The target was a DUF5329 domain-containing protein from Gammaproteobacteria.

Target sequence: MFLRVIKNALLLPFVLALSTQVFAVQSDEIKHLLAYVEATDCQYERNGKHHNGSEALAHIRKKYDYYQDDIQSAEDFIKYAATKSNLSGKHYKVHCDNQKSIKSSDWLKAELSAFRKAQN

Starting nanobody binder, numbered sequentially along the chain: DVQLVESGGGLVQPGGSLRLSCAASGRLLSVPIMGWFRQAPGKEREFIGAIDWLEDITYYALSEKGRFTISRDNSKNTLYLQMNSLRPEDTAVYYCAATRHVTGRSEEYWKYWGQGTLVTVSS

Structure prediction before any mutation:
């Protein structure tokens, strides 16, 4: 009697723990990308204006909050919050010293890939 | 759904000014882009400009940018069109519109529309 209850209880927490772990991995990836943006020494270009990492984070977080119902992954986050202006159609760009500018989407996809490799 | 109601139209003399309002209600978080169009008698509907509150930008299609200003009051969910130095050719029905995403600026990309407000510029 006592051992059967323990077996069933352990099975239920294990299923919930797996669901929580998948959600935590996706949340951790987005948190990492947000921190990566905030910490950058590069200039983030949006609609022809340049922004530092802190200003870029504020804007990207605003779009993240707006699109959160459409965002189920870090790839969705990049697509909806950090790729391009909806009104102008202009892609966001990152300008780092002594380098050609690159699209924000490519910049963050590369960081996402590196982050995932570090997690194994 | 989103509802848009324009007001402030009327008769104004050439050189005068007029401020149009567009009161927005409903699922406003689903439509970050709001804009103004106009349609003069016998002409196609013309894009004037838009504001994207997520980007904090305003975009104008008309060469007459110095005369028209688009602004938004988030506390009242109201879009404005300030029109100065009005001319007889500015006579039109003015429409407020809203959308989630714009691939182009023609009217087929705009999902929600007001019923319009008439502006007549005449002596």
């Amino acid at each position: 009697m006592f051992l059967r209850v323990i077996k069933n209880a352990l099975l239920l927490p294990f299923v919930l723990a797996l669901s929580t772990q998948v959600f935590a991995v996706q949340s951790d990836e987005i948190k990492h990308l947000l921190a990566y943006v905030e910490a950058t020494d590069c200039q983030y270009e949006r609609n022809g204006k340049h922004h530092n990492g802190s200003e870029a984070l504020a804007h990207i977080r605003k779009k993240y909050d707006y699109y959160q119902d459409d965002i189920q992954s870090a790839e969705d986050f990049i697509k909806y919050a950090a790729t391009k202006s909806n009104l102008s159609g202009k892609h966001y760009k990152v300008h780092c010293d002594n380098q050609k500018s690159i699209k924000s989407s490519d910049w963050l996809k590369a960081e996402l890939s590196a982050f995932r490799k570090a997690q194994n | 759904d989103v509802q848009l109601v324009e007001s402030g139209g009327g008769l104004v003399q050439p050189g005068g000014s007029l401020r149009l309002s567009c009161a927005a209600s409903g699922r406003l978080l689903s439509v970050p882009i709001m804009g103004w169009f106009r349609q003069a008698p016998g002409k196609e509907r013309e894009f004037i400009g838009a504001i994207d509150w997520l980007e904090d930008i305003t975009y104008y299609a008309l060469s007459e940018k110095g005369r028209f200003t688009i602004s938004r009051d988030n506390s009242k969910n109201t879009l404005y069109l300030q029109m100065n130095s009005l001319r007889p050719e500015d006579t039109a029905v003015y429409y407020c519109a809203a959308t989630r995403h714009v691939t182009g600026r023609s009217e087929e990309y705009w999902k929600y529309w007001g019923q319009g407000t008439l502006v007549t510029v005449s002596s």

All structures and changes in binding described here were predicted by computer rather than measured in the lab.

## Trial 1: Glutamate 55 to aspartate

The prediction for glutamate 55 to aspartate, in the binder's CDR2 loop, was improved binding. The starting design could not be placed reliably on the target. With the mutation, Asp55 formed a salt bridge with target Lys63, hydrogen-bonded to His59, Ser85 and Tyr92, and rested against Ser85. Aspartate carries the same charge as glutamate on a side chain one carbon shorter, which probably fitted this polar site better. This design became the template, the base for further mutations.

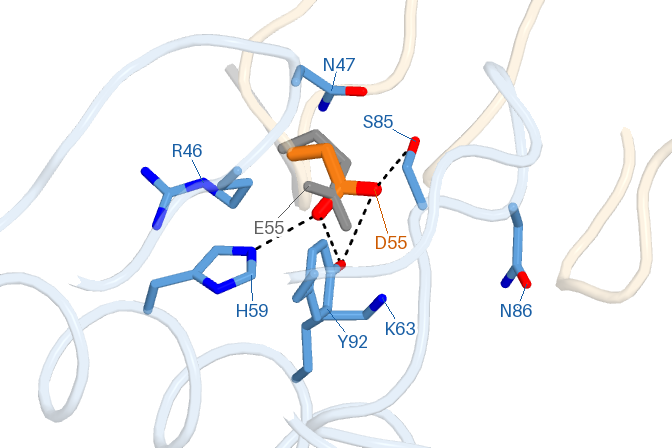
Glutamate 55 to aspartate, with the old side chain in gray, the new in orange, and target Arg46, Asn47, His59, Lys63, Ser85, Asn86 and Tyr92 in blue. The close-ups each come from a single predicted structure, whose polar contacts are dashed; the text goes by what most predictions agree on, which may be fewer bonds.

## Trial 2: Alanine 50 to methionine

When CDR2 was edited from alanine 50 to methionine, the binder was predicted to bind far less strongly. Ala50 had sat against target Leu87, whereas the mutant had no dependable binding position. The space beside that leucine may have had room for a methyl group but not for a long side chain. The template kept Ala50.

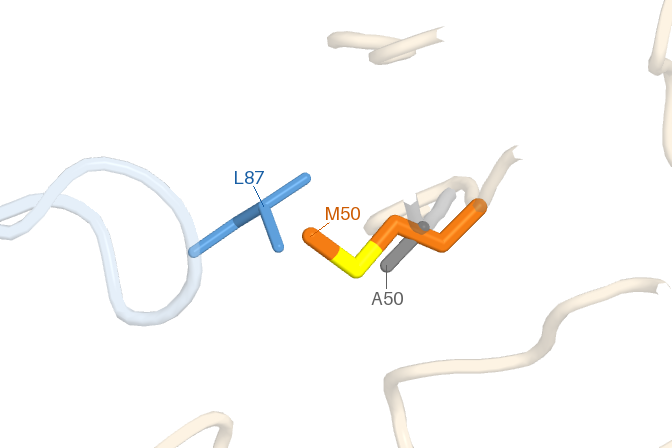
Alanine 50 to methionine, beside target Leu87.

## Trial 3: Aspartate 55 to isoleucine

Swapping aspartate 55 to isoleucine gave a far weaker binder in the prediction. Isoleucine's side chain could supply neither the salt bridge to target Lys63 nor the hydrogen bonds to His59, Ser85 and Tyr92, and no convincing complex emerged. A hydrophobic group seemed poorly suited to these polar partners, and Asp55 stayed.

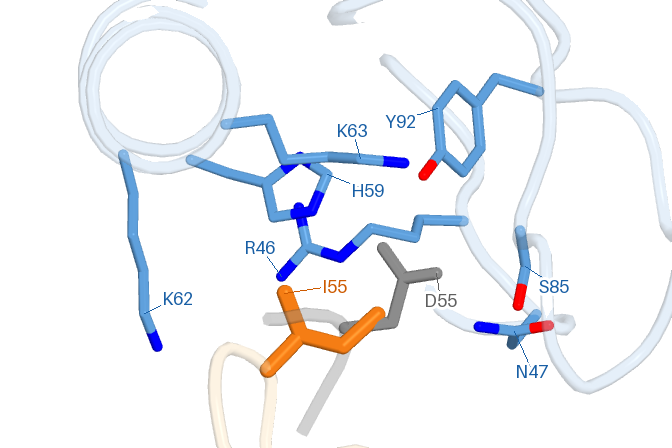
Aspartate 55 to isoleucine, overlaid on the earlier pose, with target Arg46, Asn47, His59, Lys62, Lys63, Ser85 and Tyr92.

## Trial 4: Valine 31 to phenylalanine

As modelled, valine 31 to phenylalanine in CDR1 left the binder about as sticky toward the target as the template. Val31 had only grazed target Tyr66, and Phe31 found no lasting partner, so the larger ring apparently went unused. Binder Leu54 gained a contact with target Lys63, without evident benefit. The mutation was not kept.

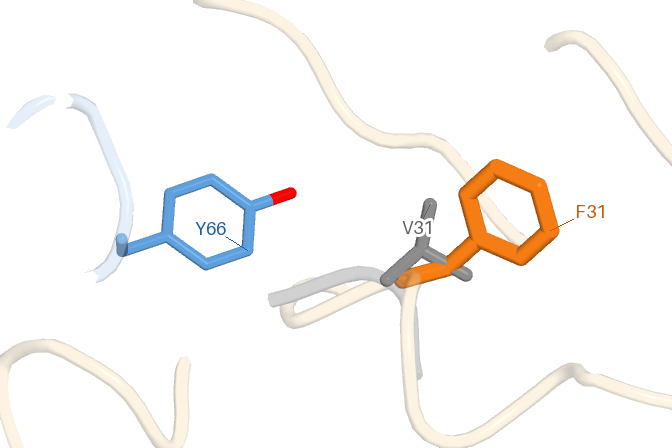
Valine 31 to phenylalanine, with target Tyr66.

## Trial 5: Threonine 103 to alanine

Within CDR3, changing threonine 103 to alanine increased the predicted affinity. Thr103 had made no consistent contact, but the backbone of Ala103 hydrogen-bonded to the backbone of target Asn86. Elsewhere, binder Ile33 settled against Asn86, while Asp55 added a hydrogen bond to target Asn47 and packing against Tyr92. Since the new bond at position 103 used only main-chain atoms, the smaller, unbranched residue probably helped by letting the loop approach the target. Ala103 entered the template.

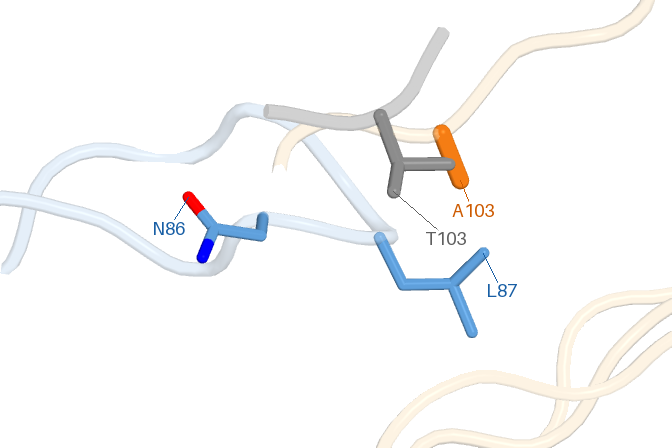
Threonine 103 to alanine, with target Asn86 and Leu87.

## Trial 6: Histidine 101 to tyrosine

With histidine 101 to tyrosine, also in CDR3, predicted binding went up. His101 had lain against target Tyr67 and Tyr80. Tyr101 preserved both contacts and also reached target Asp70, packing against it and forming a hydrogen bond. Tyrosine plausibly suited this mixed patch because it offered a ring to the aromatic residues and a hydroxyl to the acid. It was carried forward.

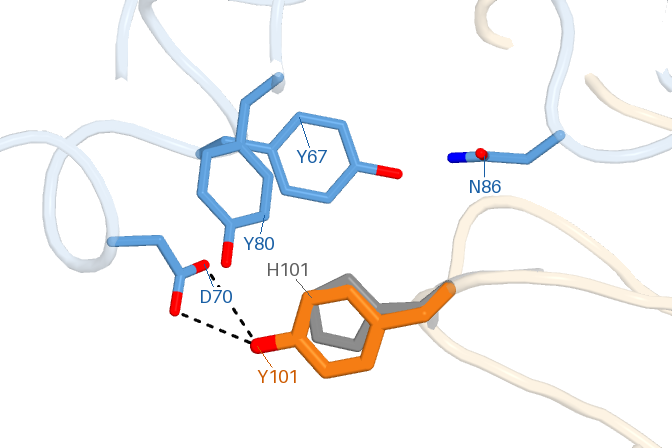
Histidine 101 to tyrosine, with target Tyr67, Asp70, Tyr80 and Asn86.

## Trial 7: Leucine 28 to threonine

The computed result for leucine 28 to threonine, in CDR1, was severely impaired binding. Leu28 had no stable contact with the target, and Thr28 merely brushed target Tyr66. Binder Leu29 gained a backbone hydrogen bond to that tyrosine and Trp53 packed against it, while binder Asp56 lost its salt bridge with target Lys62. These contacts did not explain so large a drop, though Leu28 may have supported the loop's shape. The template was unchanged.

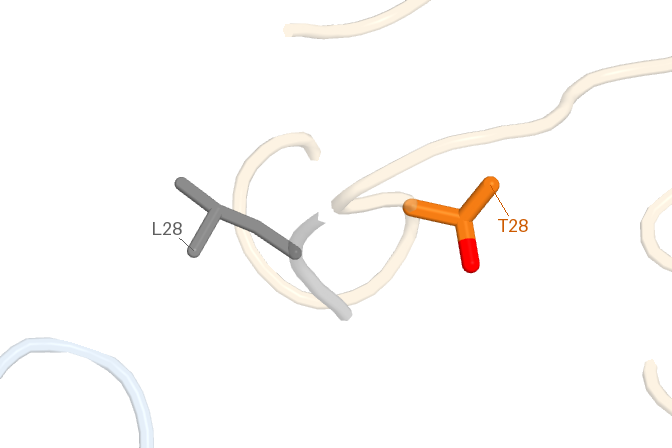
Leucine 28 to threonine, with the old binder overlaid on the new pose and no target residue near enough to draw.

## Trial 8: Isoleucine 33 to valine

With CDR1 edited from isoleucine 33 to valine, the binder was expected to bind about as strongly as before. Ile33 had leaned on target Asn86, whereas Val33 leaned on Leu87, and binder Asp52 gained a hydrogen bond to the backbone of that leucine. The two similar, branched hydrophobic residues seemed to serve equally well. Ile33 remained in the template.

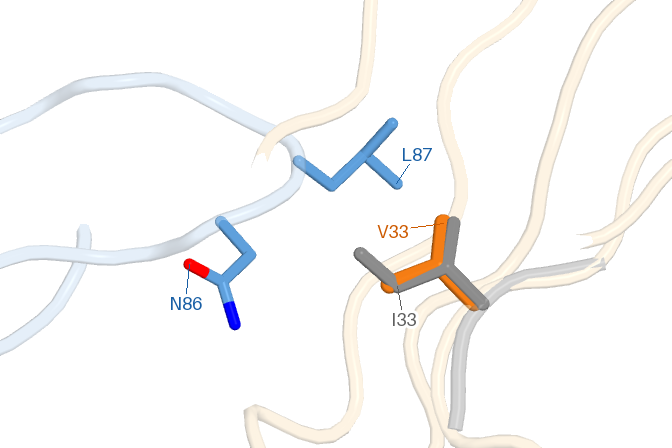
Isoleucine 33 to valine, with target Asn86 and Leu87.

## Trial 9: Aspartate 55 to glutamate

Reverting aspartate 55 to glutamate produced a much weaker predicted binder. Glu55 retained the salt bridge with target Lys63 and most of the hydrogen bonds, but lost the one to Ser85 and the packing against Tyr92. Farther away, binder Ile33 parted from target Asn86, and Tyr101 lost both its contacts with target Asp70. Charge alone was evidently insufficient, and accommodating the extra carbon may have disturbed the rest of the interface. Asp55 was retained.

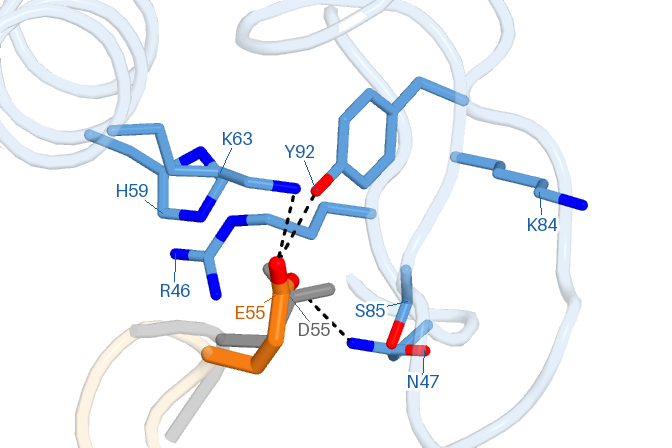
Aspartate 55 to glutamate, with target Arg46, Asn47, His59, Lys63, Lys84, Ser85 and Tyr92.

## Trial 10: Proline 32 to leucine

In the prediction, proline 32 to leucine in CDR1 made the binder far less sticky. Pro32 had rested on target Tyr66, but Leu32 held no contact and the binder shifted. Binder Ser30 and Trp53 lost their backbone hydrogen bonds to target Tyr66 and Lys62, respectively, and Leu54 came away from target Tyr67. New packing between binder Tyr59 and target Ser88 did not compensate. Proline's ring restricts the backbone and may have held the loop in position. The template kept it.

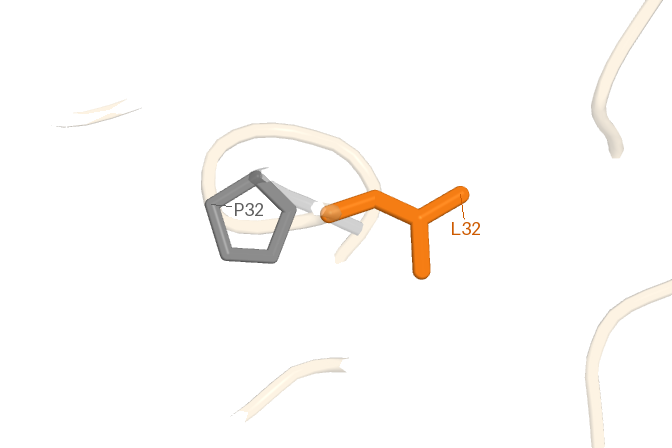
Proline 32 to leucine, with the old binder overlaid on the new pose and no target residue within drawing range.

## Trial 11: Isoleucine 51 to histidine

Within CDR2, the isoleucine 51 to histidine mutation raised the computed affinity. Both residues only skimmed target Leu87, and the salt bridge between binder Asp56 and target Lys62 disappeared, so the contacts did not account for the gain. The result did suggest that this salt bridge was dispensable, and thus an unlikely sole cause of the drop in trial 7. His51 joined the template.

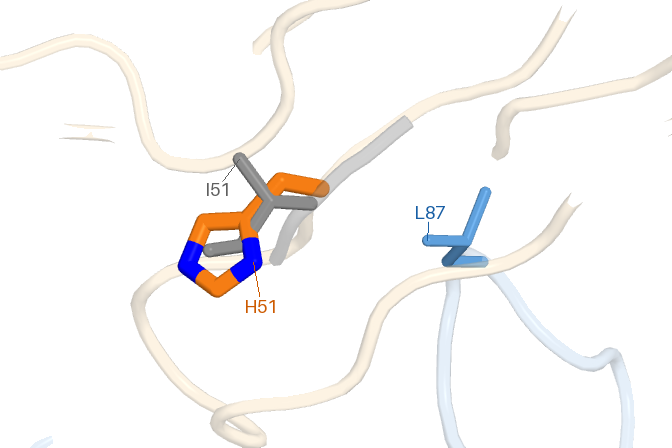
Isoleucine 51 to histidine, near target Leu87.

## Trial 12: Aspartate 55 to leucine

With aspartate 55 to leucine, predicted binding fell sharply. Asp55 had linked target Asn47, His59, Lys63, Ser85 and Tyr92 through hydrogen bonds and a salt bridge, and the mutant could not be positioned with any certainty. Leucine resembles aspartate in shape but has no polar group, so shape alone appeared no more sufficient than charge alone. The mutation was discarded.

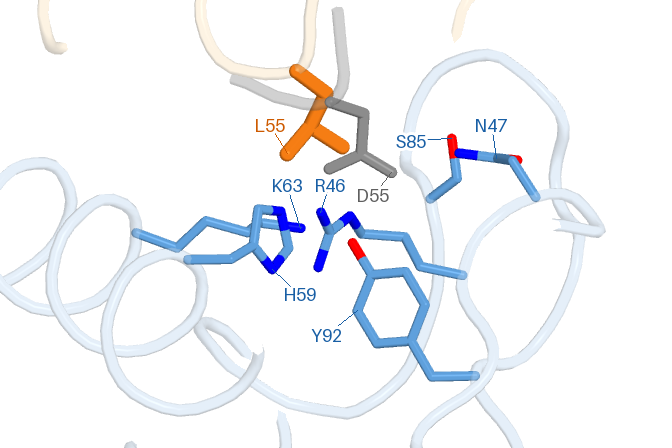
Aspartate 55 to leucine, overlaid on the earlier pose, with target Arg46, Asn47, His59, Lys63, Ser85 and Tyr92.

## Trial 13: Isoleucine 57 to serine

The modelled outcome of isoleucine 57 to serine, in CDR2, was greatly impaired binding. Ile57 had pressed against target Asn47 and Leu87, while Ser57 made only glancing contact with them and with Ser85. Binder Ile33 also lost Leu87, and Asp55 lost its hydrogen bond to Asn47. New hydrogen bonds from binder Arg100 and Tyr101 to target Tyr66 and Asn86 did not offset this. Serine was probably too small and polar to fill the space, and Ile57 stayed.

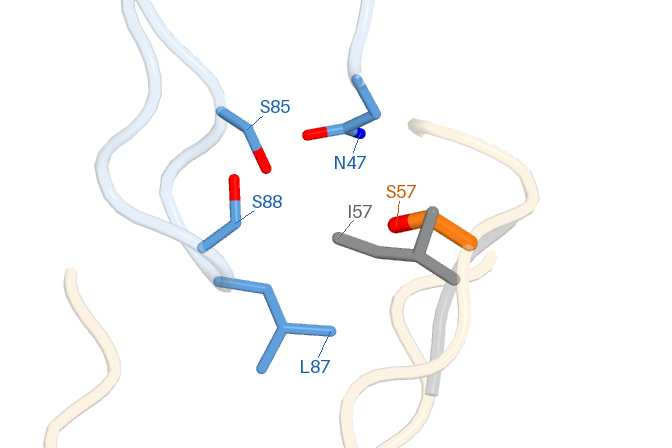
Isoleucine 57 to serine, with target Asn47, Ser85, Leu87 and Ser88.

## Trial 14: Isoleucine 57 to proline

Once edited from isoleucine 57 to proline, the binder was predicted to bind much less strongly. Pro57 kept neither of isoleucine's contacts, Ile33 again lost target Leu87, and Asp55 lost its hydrogen bonds to target Asn47 and Ser85. Binder Trp53, Leu54 and Asp55 did gain contacts with target Tyr66, His59 and Asn86, respectively. Together with serine, proline suggested that a larger hydrophobic side chain here both covered Leu87 and steadied Asp55. The template was left as it was.

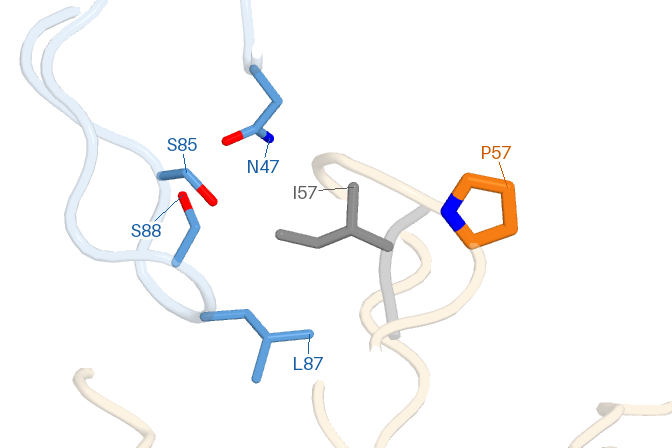
Isoleucine 57 to proline, with target Asn47, Ser85, Leu87 and Ser88.

## Trial 15: Aspartate 52 to phenylalanine

Switching aspartate 52 to phenylalanine in CDR2 yielded a weaker binder as computed. Asp52 had touched target Leu87, and the ring extended this packing to Asn86. Binder Leu54 replaced Trp53 in making a backbone hydrogen bond to target Lys62, and Tyr101 gained one to Asn86. However, binder Ile33 lost Leu87, and Asp55 lost its salt bridge with target Lys63. The added bulk may have displaced more valuable contacts than it made. Asp52 was kept.

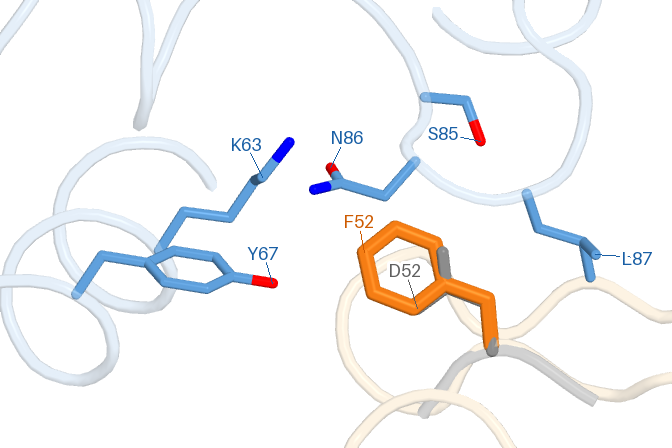
Aspartate 52 to phenylalanine, with target Lys63, Tyr67, Ser85, Asn86 and Leu87.

## Trial 16: Proline 32 to phenylalanine

As modelled, proline 32 to phenylalanine rendered the binder much less sticky. Despite its size, Phe32 scarcely reached target Tyr66, against which Pro32 had packed. Binder Arg100 and Tyr101 gained hydrogen bonds to target Tyr66 and Asn86 without making up the loss. As with leucine, hydrophobic bulk seemed no substitute for proline's compact, rigid ring, and the mutation was dropped.

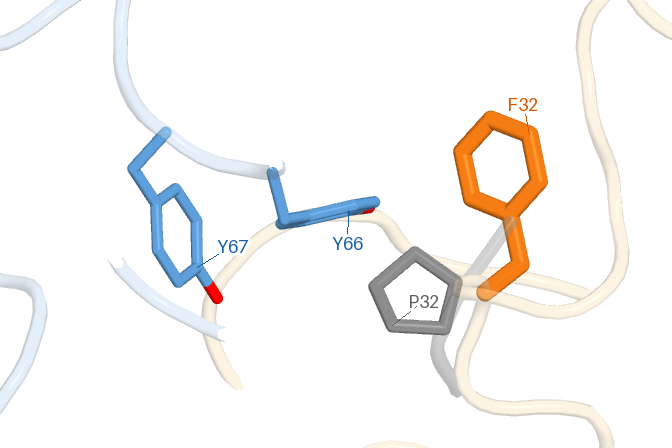
Proline 32 to phenylalanine, with target Tyr66 and Tyr67.

## What the predictions favored

The best design combined glutamate 55 to aspartate, threonine 103 to alanine, histidine 101 to tyrosine and isoleucine 51 to histidine. It was predicted to bind far better than the starting nanobody, with a confidently modelled interface.

Final sequence: DVQLVESGGGLVQPGGSLRLSCAASGRLLSVPIMGWFRQAPGKEREFIGAHDWLDDITYYALSEKGRFTISRDNSKNTLYLQMNSLRPEDTAVYYCAATRYVAGRSEEYWKYWGQGTLVTVSS

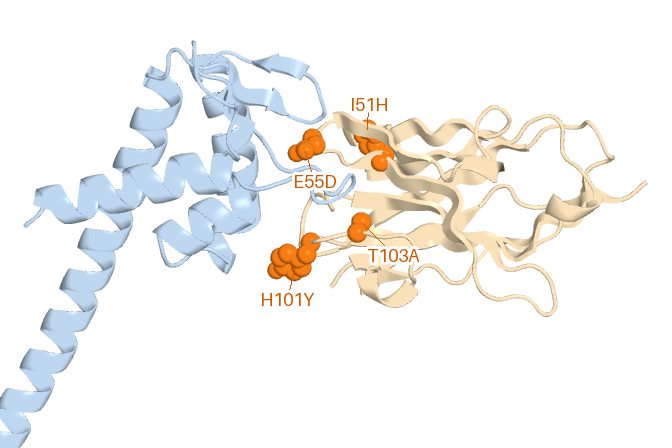
The whole final complex, with the target in pale blue, the binder in pale orange and the side chains that differ from the start as orange spheres.

The predictions favored a short, acidic side chain at binder position 55, where aspartate engaged target Asn47, His59, Lys63, Ser85 and Tyr92. Around target Leu87, they favored a close fit from binder Ile33, Ala50, Asp52, Ile57, Tyr59 and Ala103. That meant small residues at 50 and 103, modest size at 52 and a substantial hydrophobic side chain at 57, with valine tolerated at 33. His51 was also preferred, for unclear reasons.

Along the target's helical surface, they favored a rigid Pro32 against target Tyr66, and a ring with a hydrogen-bond donor, Tyr101, against target Tyr67, Asp70 and Tyr80. Binder Ser30, Trp53, Leu54 and Arg100 also contacted this surface but were never varied.

The changes to avoid, by these predictions, were a longer or hydrophobic residue at 55, added bulk at 50 or 52, serine or proline at 57, and large hydrophobic replacements for Pro32. Threonine at 28 was costly too, even though the leucine it replaced had no lasting contact with the target.